The target is a BrnT family toxin: MKIKGIYWDDGNISHCQKHGVSIAEIEYVLHRVEFRIPDPFPNEPRYRTAGETAEGRYVFIVYMEYTKDDEMYLRPISTRYMHRKEIKKYEQFKKTMDKSTN

The starting binder is a nanobody, numbered sequentially along its chain: QVQLQESGGGLVQAGGSLRLSCAASGNTISDYAMGWYRQAPGKEREFVASILDEDNTDYADSVKGRFTISRDNAKNTVYLQMNSLKPEDTAVYYCAVDDIFFPGAPSAVEYWGQGTQVTVSS

This is the structural model for those sequences.
């Protein structure tokens, strides 16, 4: 997925770091999105994704997608580190979806 | 390790309201997706509502506009406010630690509460 940018404002920058995940970690994962699952929020195109940071930590992210002038932007809404059971499910999920090793 | 205890159920007339509570121990609910499910007699457990954070909630179509999920992180408690209750809402209601990738899927739930009975009379 190609994106033009990651949007930060006063509303999301503090909220996304509440659980200790840094802006750098969020941006690293969001520039490398491998999958997305629609968040069931009826009025907005929200998605759930996860990824590994450069340091090997596992991050879960809820974000919005929107297109402006044919460019894709992502706005993070909520992030946190994953706990052990979530990481196990993520690794299984990633194996079934790994198309980059074809 | 994670224990969930529901309360607030009971008998109520159609059109009435109830507020269910789910007290959690062994986890910090702000770090989890939390949900409510229900099971009517002879039916499978079905999704009612989920909350990841205050801005990220979801509801089954049958309860949208009538039920509200919320949480109080300081009390480590999840709530379900149920308004405009119908006889069809009669069920045992379960609090759950919901799946972050597949919300609303009972088979993916990590931990279940004990359940609280809600009975709506006509």
């Amino acid at each position: 997925m190609k994106i033009k940018g990651i949007y930060w404002d006063d509303g999301n920058i503090s909220h996304c770091q509440k659980h200790g995940v840094s802006i750098a970690e969020i941006e690293y994962v969001l520039h490398r999105v491998e999958f997305r699952i629609p968040d069931p929020f009826p009025n907005e195109p929200r998605y759930r994704t996860a990824g590994e940071t450069a340091e090997g930590r596992y991050v879960f992210i809820v974000y919005m997608e929107y297109t402006k002038d044919d460019e894709m932007y992502l706005r993070p809404i909520s992030t946190r580190y994953m706990h052990r059971k979530e990481i196990k499910k993520y690794e299984q999920f990633k194996k079934t979806m790994d198309k980059s090793t074809n | 390790q994670v224990q969930l205890q529901e309360s607030g159920g009971g008998l109520v007339q159609a059109g009435g309201s109830l507020r269910l509570s789910c007290a959690a121990s062994g986890n910090t609910i702000s770090d989890y997706a939390m949900g409510w499910y229900r099971q009517a007699p002879g039916k499978e457990r079905e999704f009612v509502a989920s909350i990841l954070d205050e801005d990220n909630t979801d509801y089954a179509d049958s309860v949208k506009g009538r039920f509200t999920i919320s949480r109080d992180n300081a009390k480590n408690t999840v709530y379900l406010q149920m308004n405009s209750l119908k006889p069809e809402d009669t069920a045992v209601y379960y609090c759950a630690v919901d799946d972050i990738f597949f919300p609303g899927a009972p088979s993916a739930v990590e931990y279940w509460g004990q359940g609280t009975q809600v009975t709506v009379s006509s």

All structures and effects on binding described here are computed predictions, not laboratory measurements.

## Reversing a charge in CDR2

What does D53→K do to the binder? The modelled interaction gets weaker, so the starting design remains the running best. Aspartate hydrogen-bonds to the target's S78, whereas the mutant cannot be placed confidently. A long, positive side chain may not suit this spot.

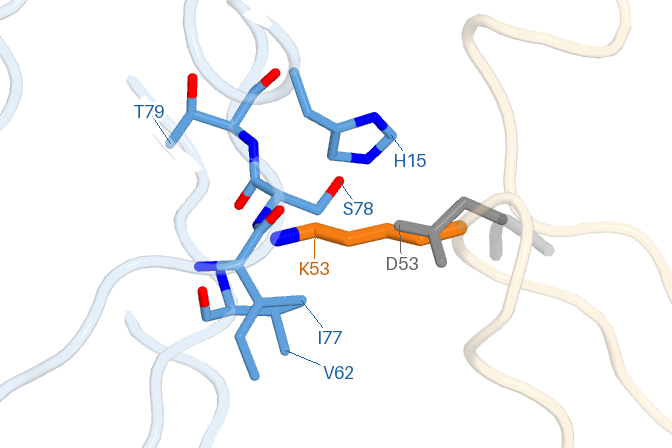
D53→K laid onto the earlier pose, with the old side chain gray, the new one orange, and target residues including H15 and S78 blue. Dashes in these pictures mark polar contacts in a single prediction; the description keeps to bonds found in a majority of the models.

## Moving a branch

Does I100→L matter? The modelled interface is about as good as before. Leucine keeps the backbone hydrogen bond to target R48 and the packing against F60 and E86, and also reaches R80. Either isomer seems to fit, and isoleucine stays.

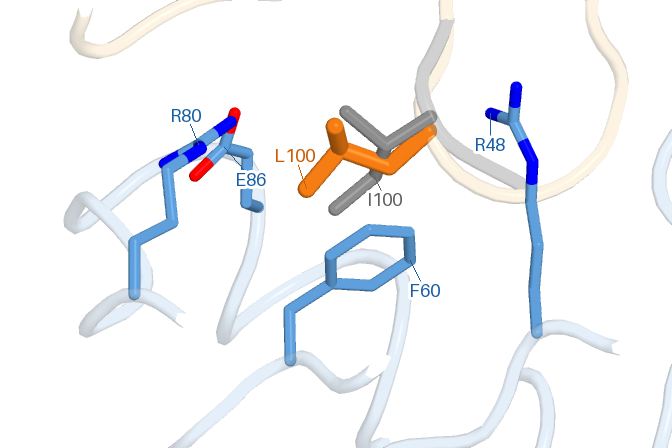
I100→L beside target R48, F60, R80 and E86.

## Removing an acid from CDR3

How does E110→I fare? The modelled interface deteriorates. Glutamate only grazes target H83, K85 and K89, yet the mutant has no reliable placement. Longer-range attraction to those lysines may be what is lost.

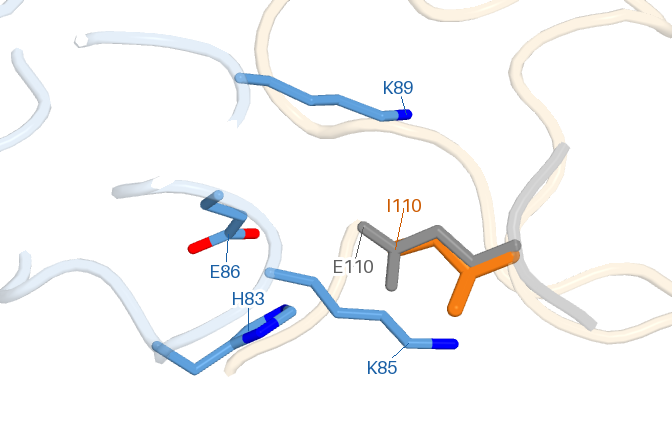
E110→I laid onto the earlier pose, near target H83, K85, E86 and K89.

## Trimming a methyl group

What about T57→S? The modelled interaction holds steady. Neither residue keeps a lasting contact with the target, which probably explains why, and threonine is retained.

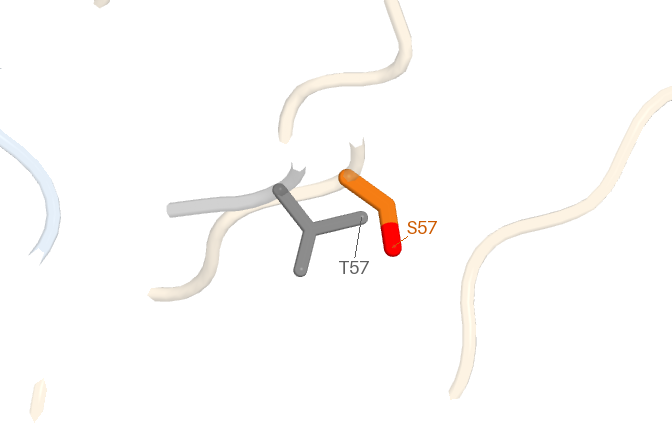
T57→S, with no target residue close enough to draw.

## Arginine at 56

What follows from N56→R? The modelled interaction hardly changes. Asparagine brushes target R46 and V62, while arginine forms a salt bridge with D39 but sits near the positive R46 and R48. Attraction and repulsion may cancel, and the substitution is not kept.

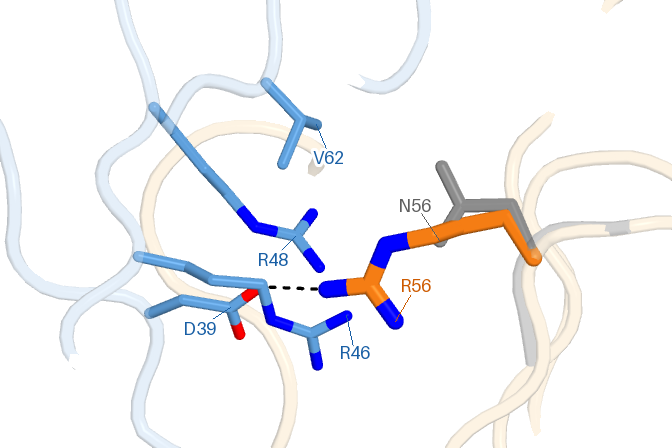
N56→R near target D39, R46 and R48, with the old binder laid onto the new pose.

## Valine for proline

Does P103→V make a difference? The modelled interface fares about the same. Proline rests against target P40 and R48, valine against R48 alone. Another compact nonpolar residue appears acceptable, though proline stays.

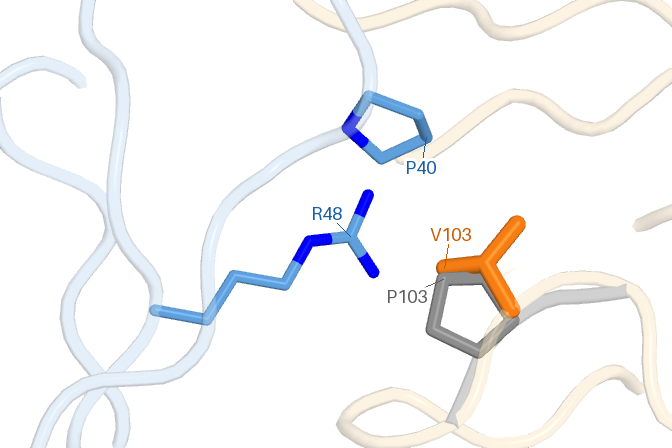
P103→V beside target P40 and R48.

## A ring at 52

How does L52→F turn out? It makes the modelled interaction weaker. Leucine nestles against target F60 and V62, but with phenylalanine no convincing arrangement emerges. The ring may be hard to accommodate in this version of the loop.

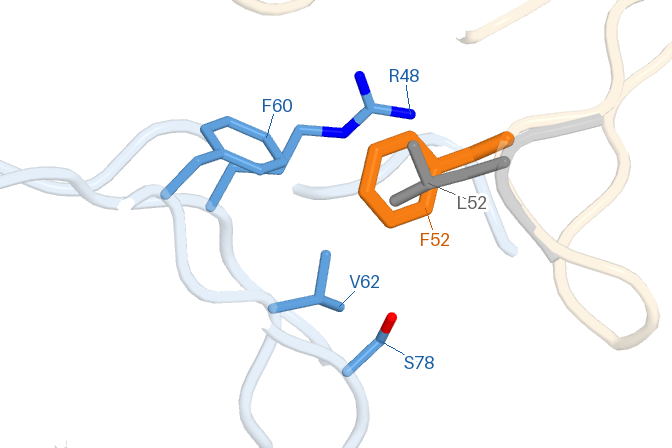
L52→F among target R48, F60, V62 and S78.

## Two loops at once

What happens with D58→L + P103→K? The modelled interface deteriorates. Originally D58 skims target P40 and P103 lies against P40 and R48, but the mutant's placement is uncertain. Lysine could repel R48, although the two substitutions cannot be judged separately.

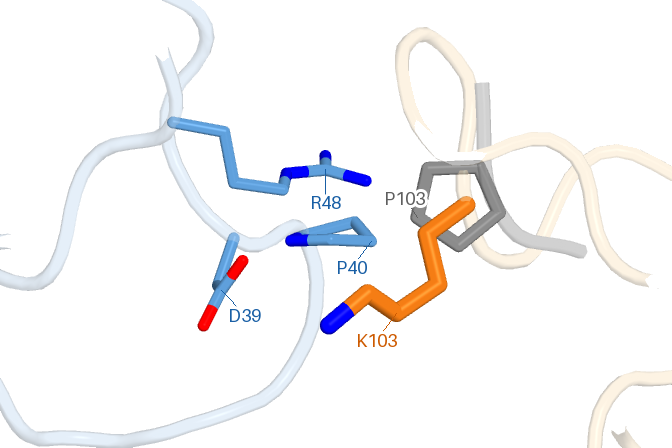
The P103→K substitution near target D39, P40 and R48.

## Tryptophan at 55

What comes of D55→W? The modelled interaction gets stronger, and this mutant becomes the running best. Aspartate scarcely reaches target R46, whereas tryptophan spreads across G11, N12, H15 and I77, probably burying surface that a short acid cannot cover. The binder's E54 also gains packing against target H15, and its N56 a hydrogen bond to S78.

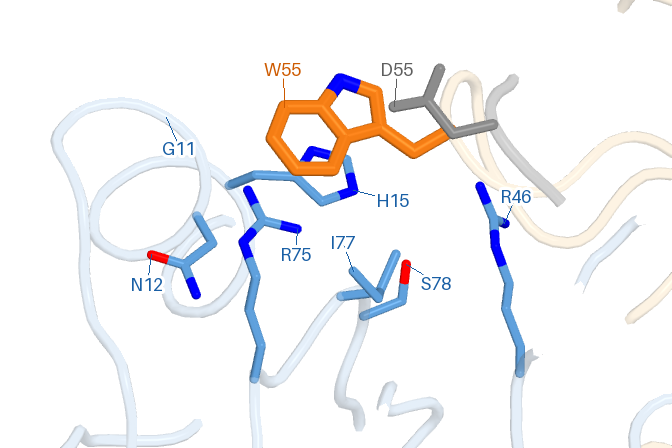
D55→W with target residues including G11, N12, H15 and I77.

## A ring and an amide

Where does L52→F + D58→Q lead? The modelled interface stays roughly level, so neither is carried forward. Phenylalanine keeps leucine's contact with target F60 and adds S78 and R80. Glutamine replaces a like-charge encounter with target D39 by hydrogen bonds to D39 and R48, while the binder's D53 loses its packing on H15. Either W55 or Q58 might explain why the ring is now tolerated.

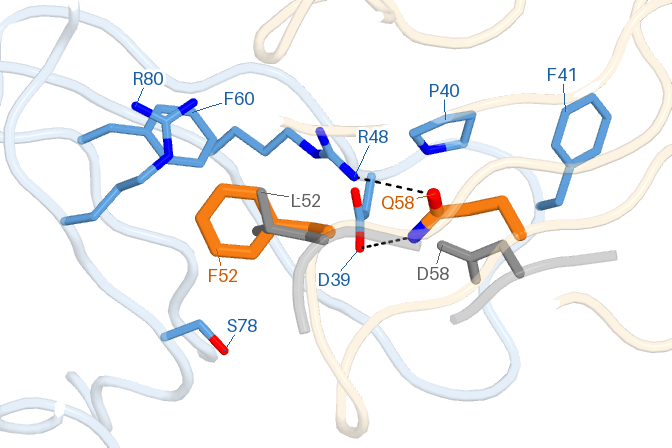
L52→F + D58→Q with target residues including D39, R48, F60 and R80.

## Isoleucine at 56

And N56→I? The modelled interface improves, and I56 joins W55 in the running best. Asparagine's hydrogen bonds to target R46 and S78 give way to packing against V62 and I77. Matching these nonpolar residues apparently outweighs losing both bonds, along with a salt bridge from binder E110 to target K89.

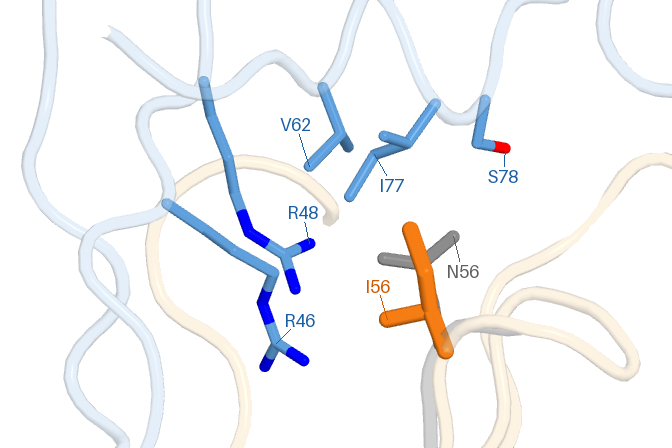
N56→I near target R46, V62, I77 and S78.

## A larger aromatic at 111

Does Y111→W change anything? The modelled interaction is much the same, and tyrosine stays. A hydrogen bond to target K85 becomes packing against that lysine, seemingly an even trade.

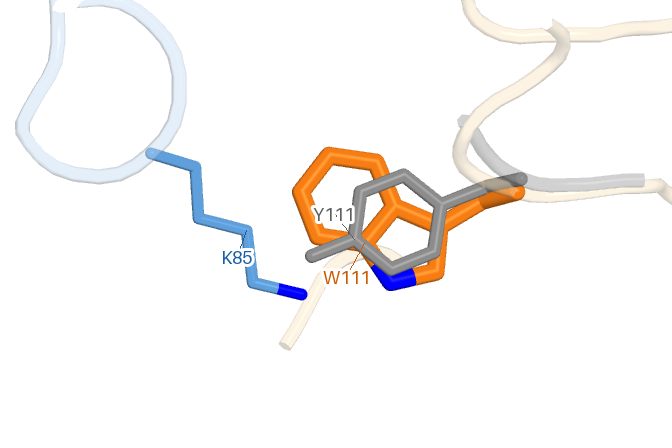
Y111→W beside target K85.

## Alanine at 52

What is the effect of L52→A? The modelled interaction gets weaker. Leucine leans on target F60, while alanine makes no lasting contact, presumably because it is too short. The salt bridge from binder E110 to target K89 returns without making up the difference.

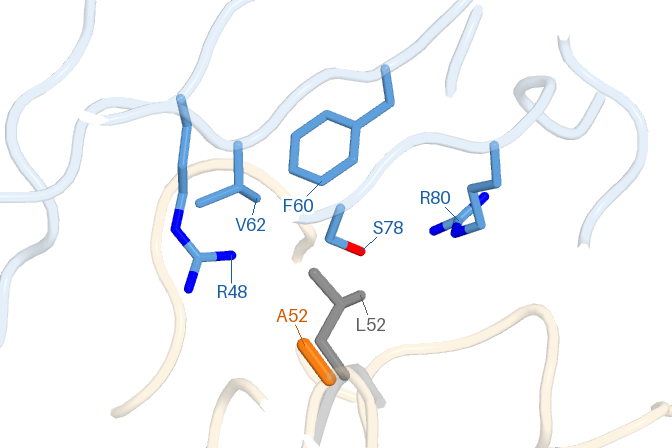
L52→A with target residues including F60 and V62.

## Arginine with histidine

How does Y32→R + D53→H do? The modelled interface deteriorates. Arginine lies against target H83, as tyrosine does. Histidine keeps the hydrogen bond to target S78 but trades H15 for H19, and the binder's E54 and W55 lose some packing. This mutant alone cannot show which substitution is responsible.

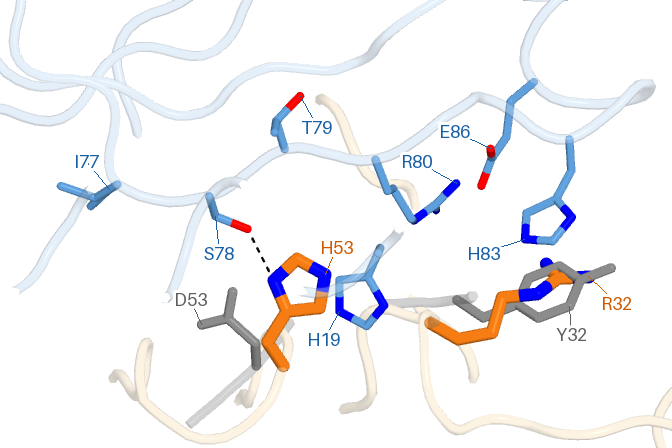
Y32→R + D53→H with target residues including H19, S78 and H83.

## Arginine with glutamate

How does Y32→R + D53→E compare with the running best? The modelled interaction gets stronger, and both substitutions are carried forward. R32 again meets target H83. Glutamate also trades target H15 for H19 and keeps S78, but adds a salt bridge to K18. The binder's W55 loses G11 and N12 on the target while gaining a hydrogen bond to the backbone of I77.

Only position 53 separates this mutant from the previous one, so glutamate accounts for the gap between them, plausibly through its charge. What R32 contributes is unresolved.

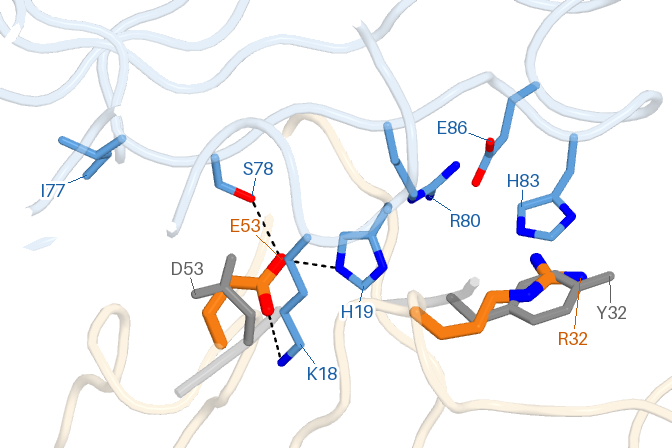
Y32→R + D53→E with target residues including K18, H19, S78 and H83.

## Asparagine for proline

What does P103→N bring? The modelled interface deteriorates sharply. Proline packs against target P40, F41 and R48, while asparagine merely grazes P40, and binder I100 loses its backbone hydrogen bond to R48. Since valine is tolerated earlier, nonpolar packing probably matters more than the proline ring itself.

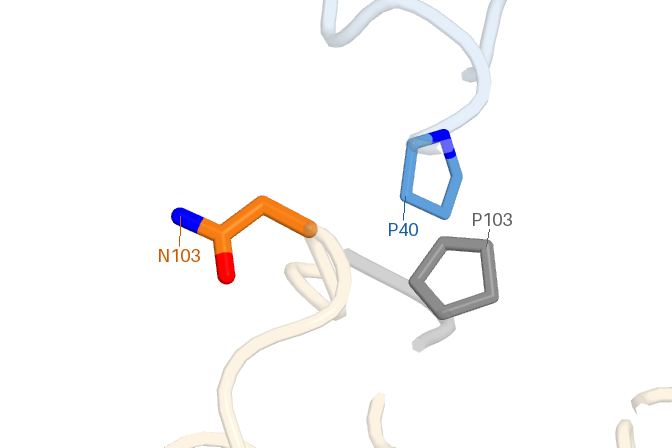
P103→N near target P40, with the old binder laid onto the new pose.

## Glycine at 111

What if Y111→G removes a side chain? The modelled interaction is essentially unchanged. In the running best, tyrosine only brushes target K85, so glycine's lack of contact seems to cost little. Tyrosine is kept.

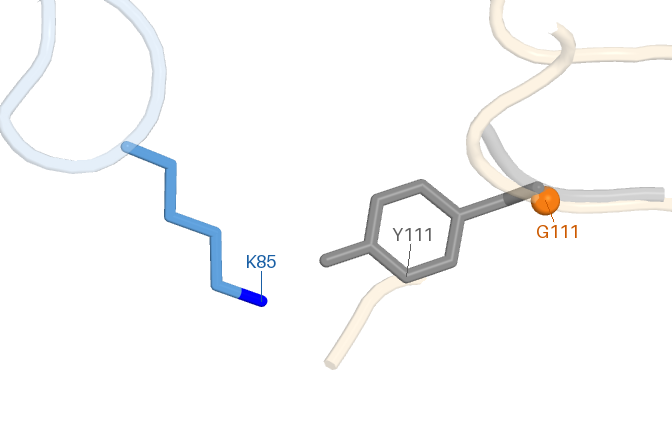
Y111→G near target K85.

## Glycine at 55

What if W55→G removes another? The modelled interaction gets far weaker. Packing against target H15 and the hydrogen bond to I77 vanish, the binder shifts, and its contacts from D31 to R80, R32 to H83 and E53 to K18 are lost. Tryptophan appears to hold this whole side in place.

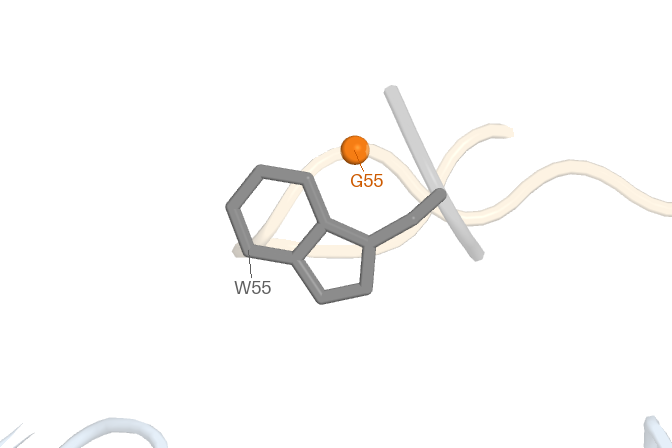
W55→G, with the old binder laid onto the new pose and no target residue close enough to draw.

## Tyrosine and a longer acid

How does R32→Y + D58→E play out? The modelled interface deteriorates. Position 32 still touches target H83, and glutamate, like aspartate, meets target F41 and pairs with R46 close to the negative D39. Elsewhere, binder D31 loses packing on target R80 and its hydrogen bond to H83. The direct contacts do not explain the decline, and neither substitution is isolated.

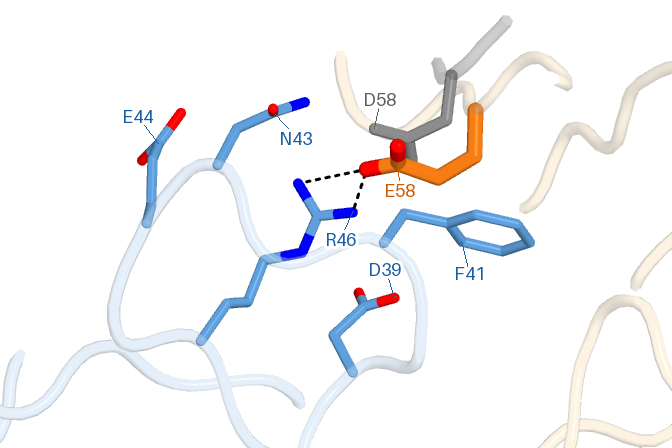
The D58→E substitution near target D39, F41, E44 and R46.

## What this target wants

The best design overall carries Y32→R + D53→E + D55→W + N56→I. Its modelled interaction is far stronger than the starting design's, and its interface is predicted with moderate confidence.

Its sequence is: QVQLQESGGGLVQAGGSLRLSCAASGNTISDRAMGWYRQAPGKEREFVASILEEWITDYADSVKGRFTISRDNAKNTVYLQMNSLKPEDTAVYYCAVDDIFFPGAPSAVEYWGQGTQVTVSS

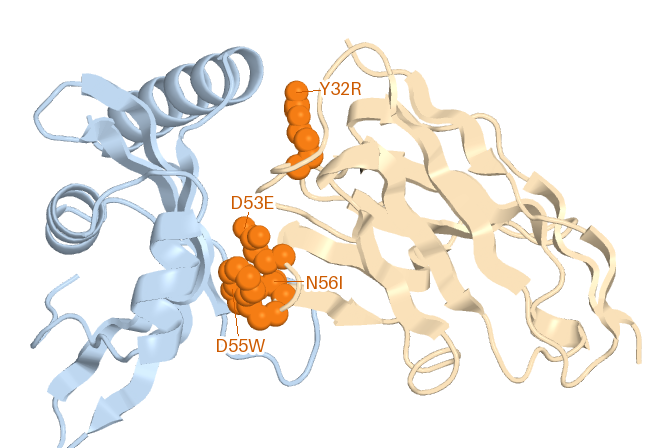
The final complex, with the target pale blue, the binder pale orange and the substituted side chains as orange spheres.

In CDR2, the predictions favor a large aromatic at 55 against target H15 and I77, a branched nonpolar residue at 56 against V62 and I77, and glutamate at 53 reaching K18, H19 and S78. That glutamate is only tested alongside R32. Leucine is the dependable choice at 52, where phenylalanine depends on context.

In CDR3, they favor a compact nonpolar residue at 103 near target P40 and R48. The best design also retains I100 against target F60, the salt bridge from D99 to target K89, and F101 on the target's hydrophobic patch of F35, I37, A50 and F60, though 99 and 101 are never varied. Position 111 is forgiving.

The predictions argue against cutting back the side chains at 52 or 55, placing lysine or histidine at 53, putting a polar residue at 103, or exchanging the acid at 110 for isoleucine.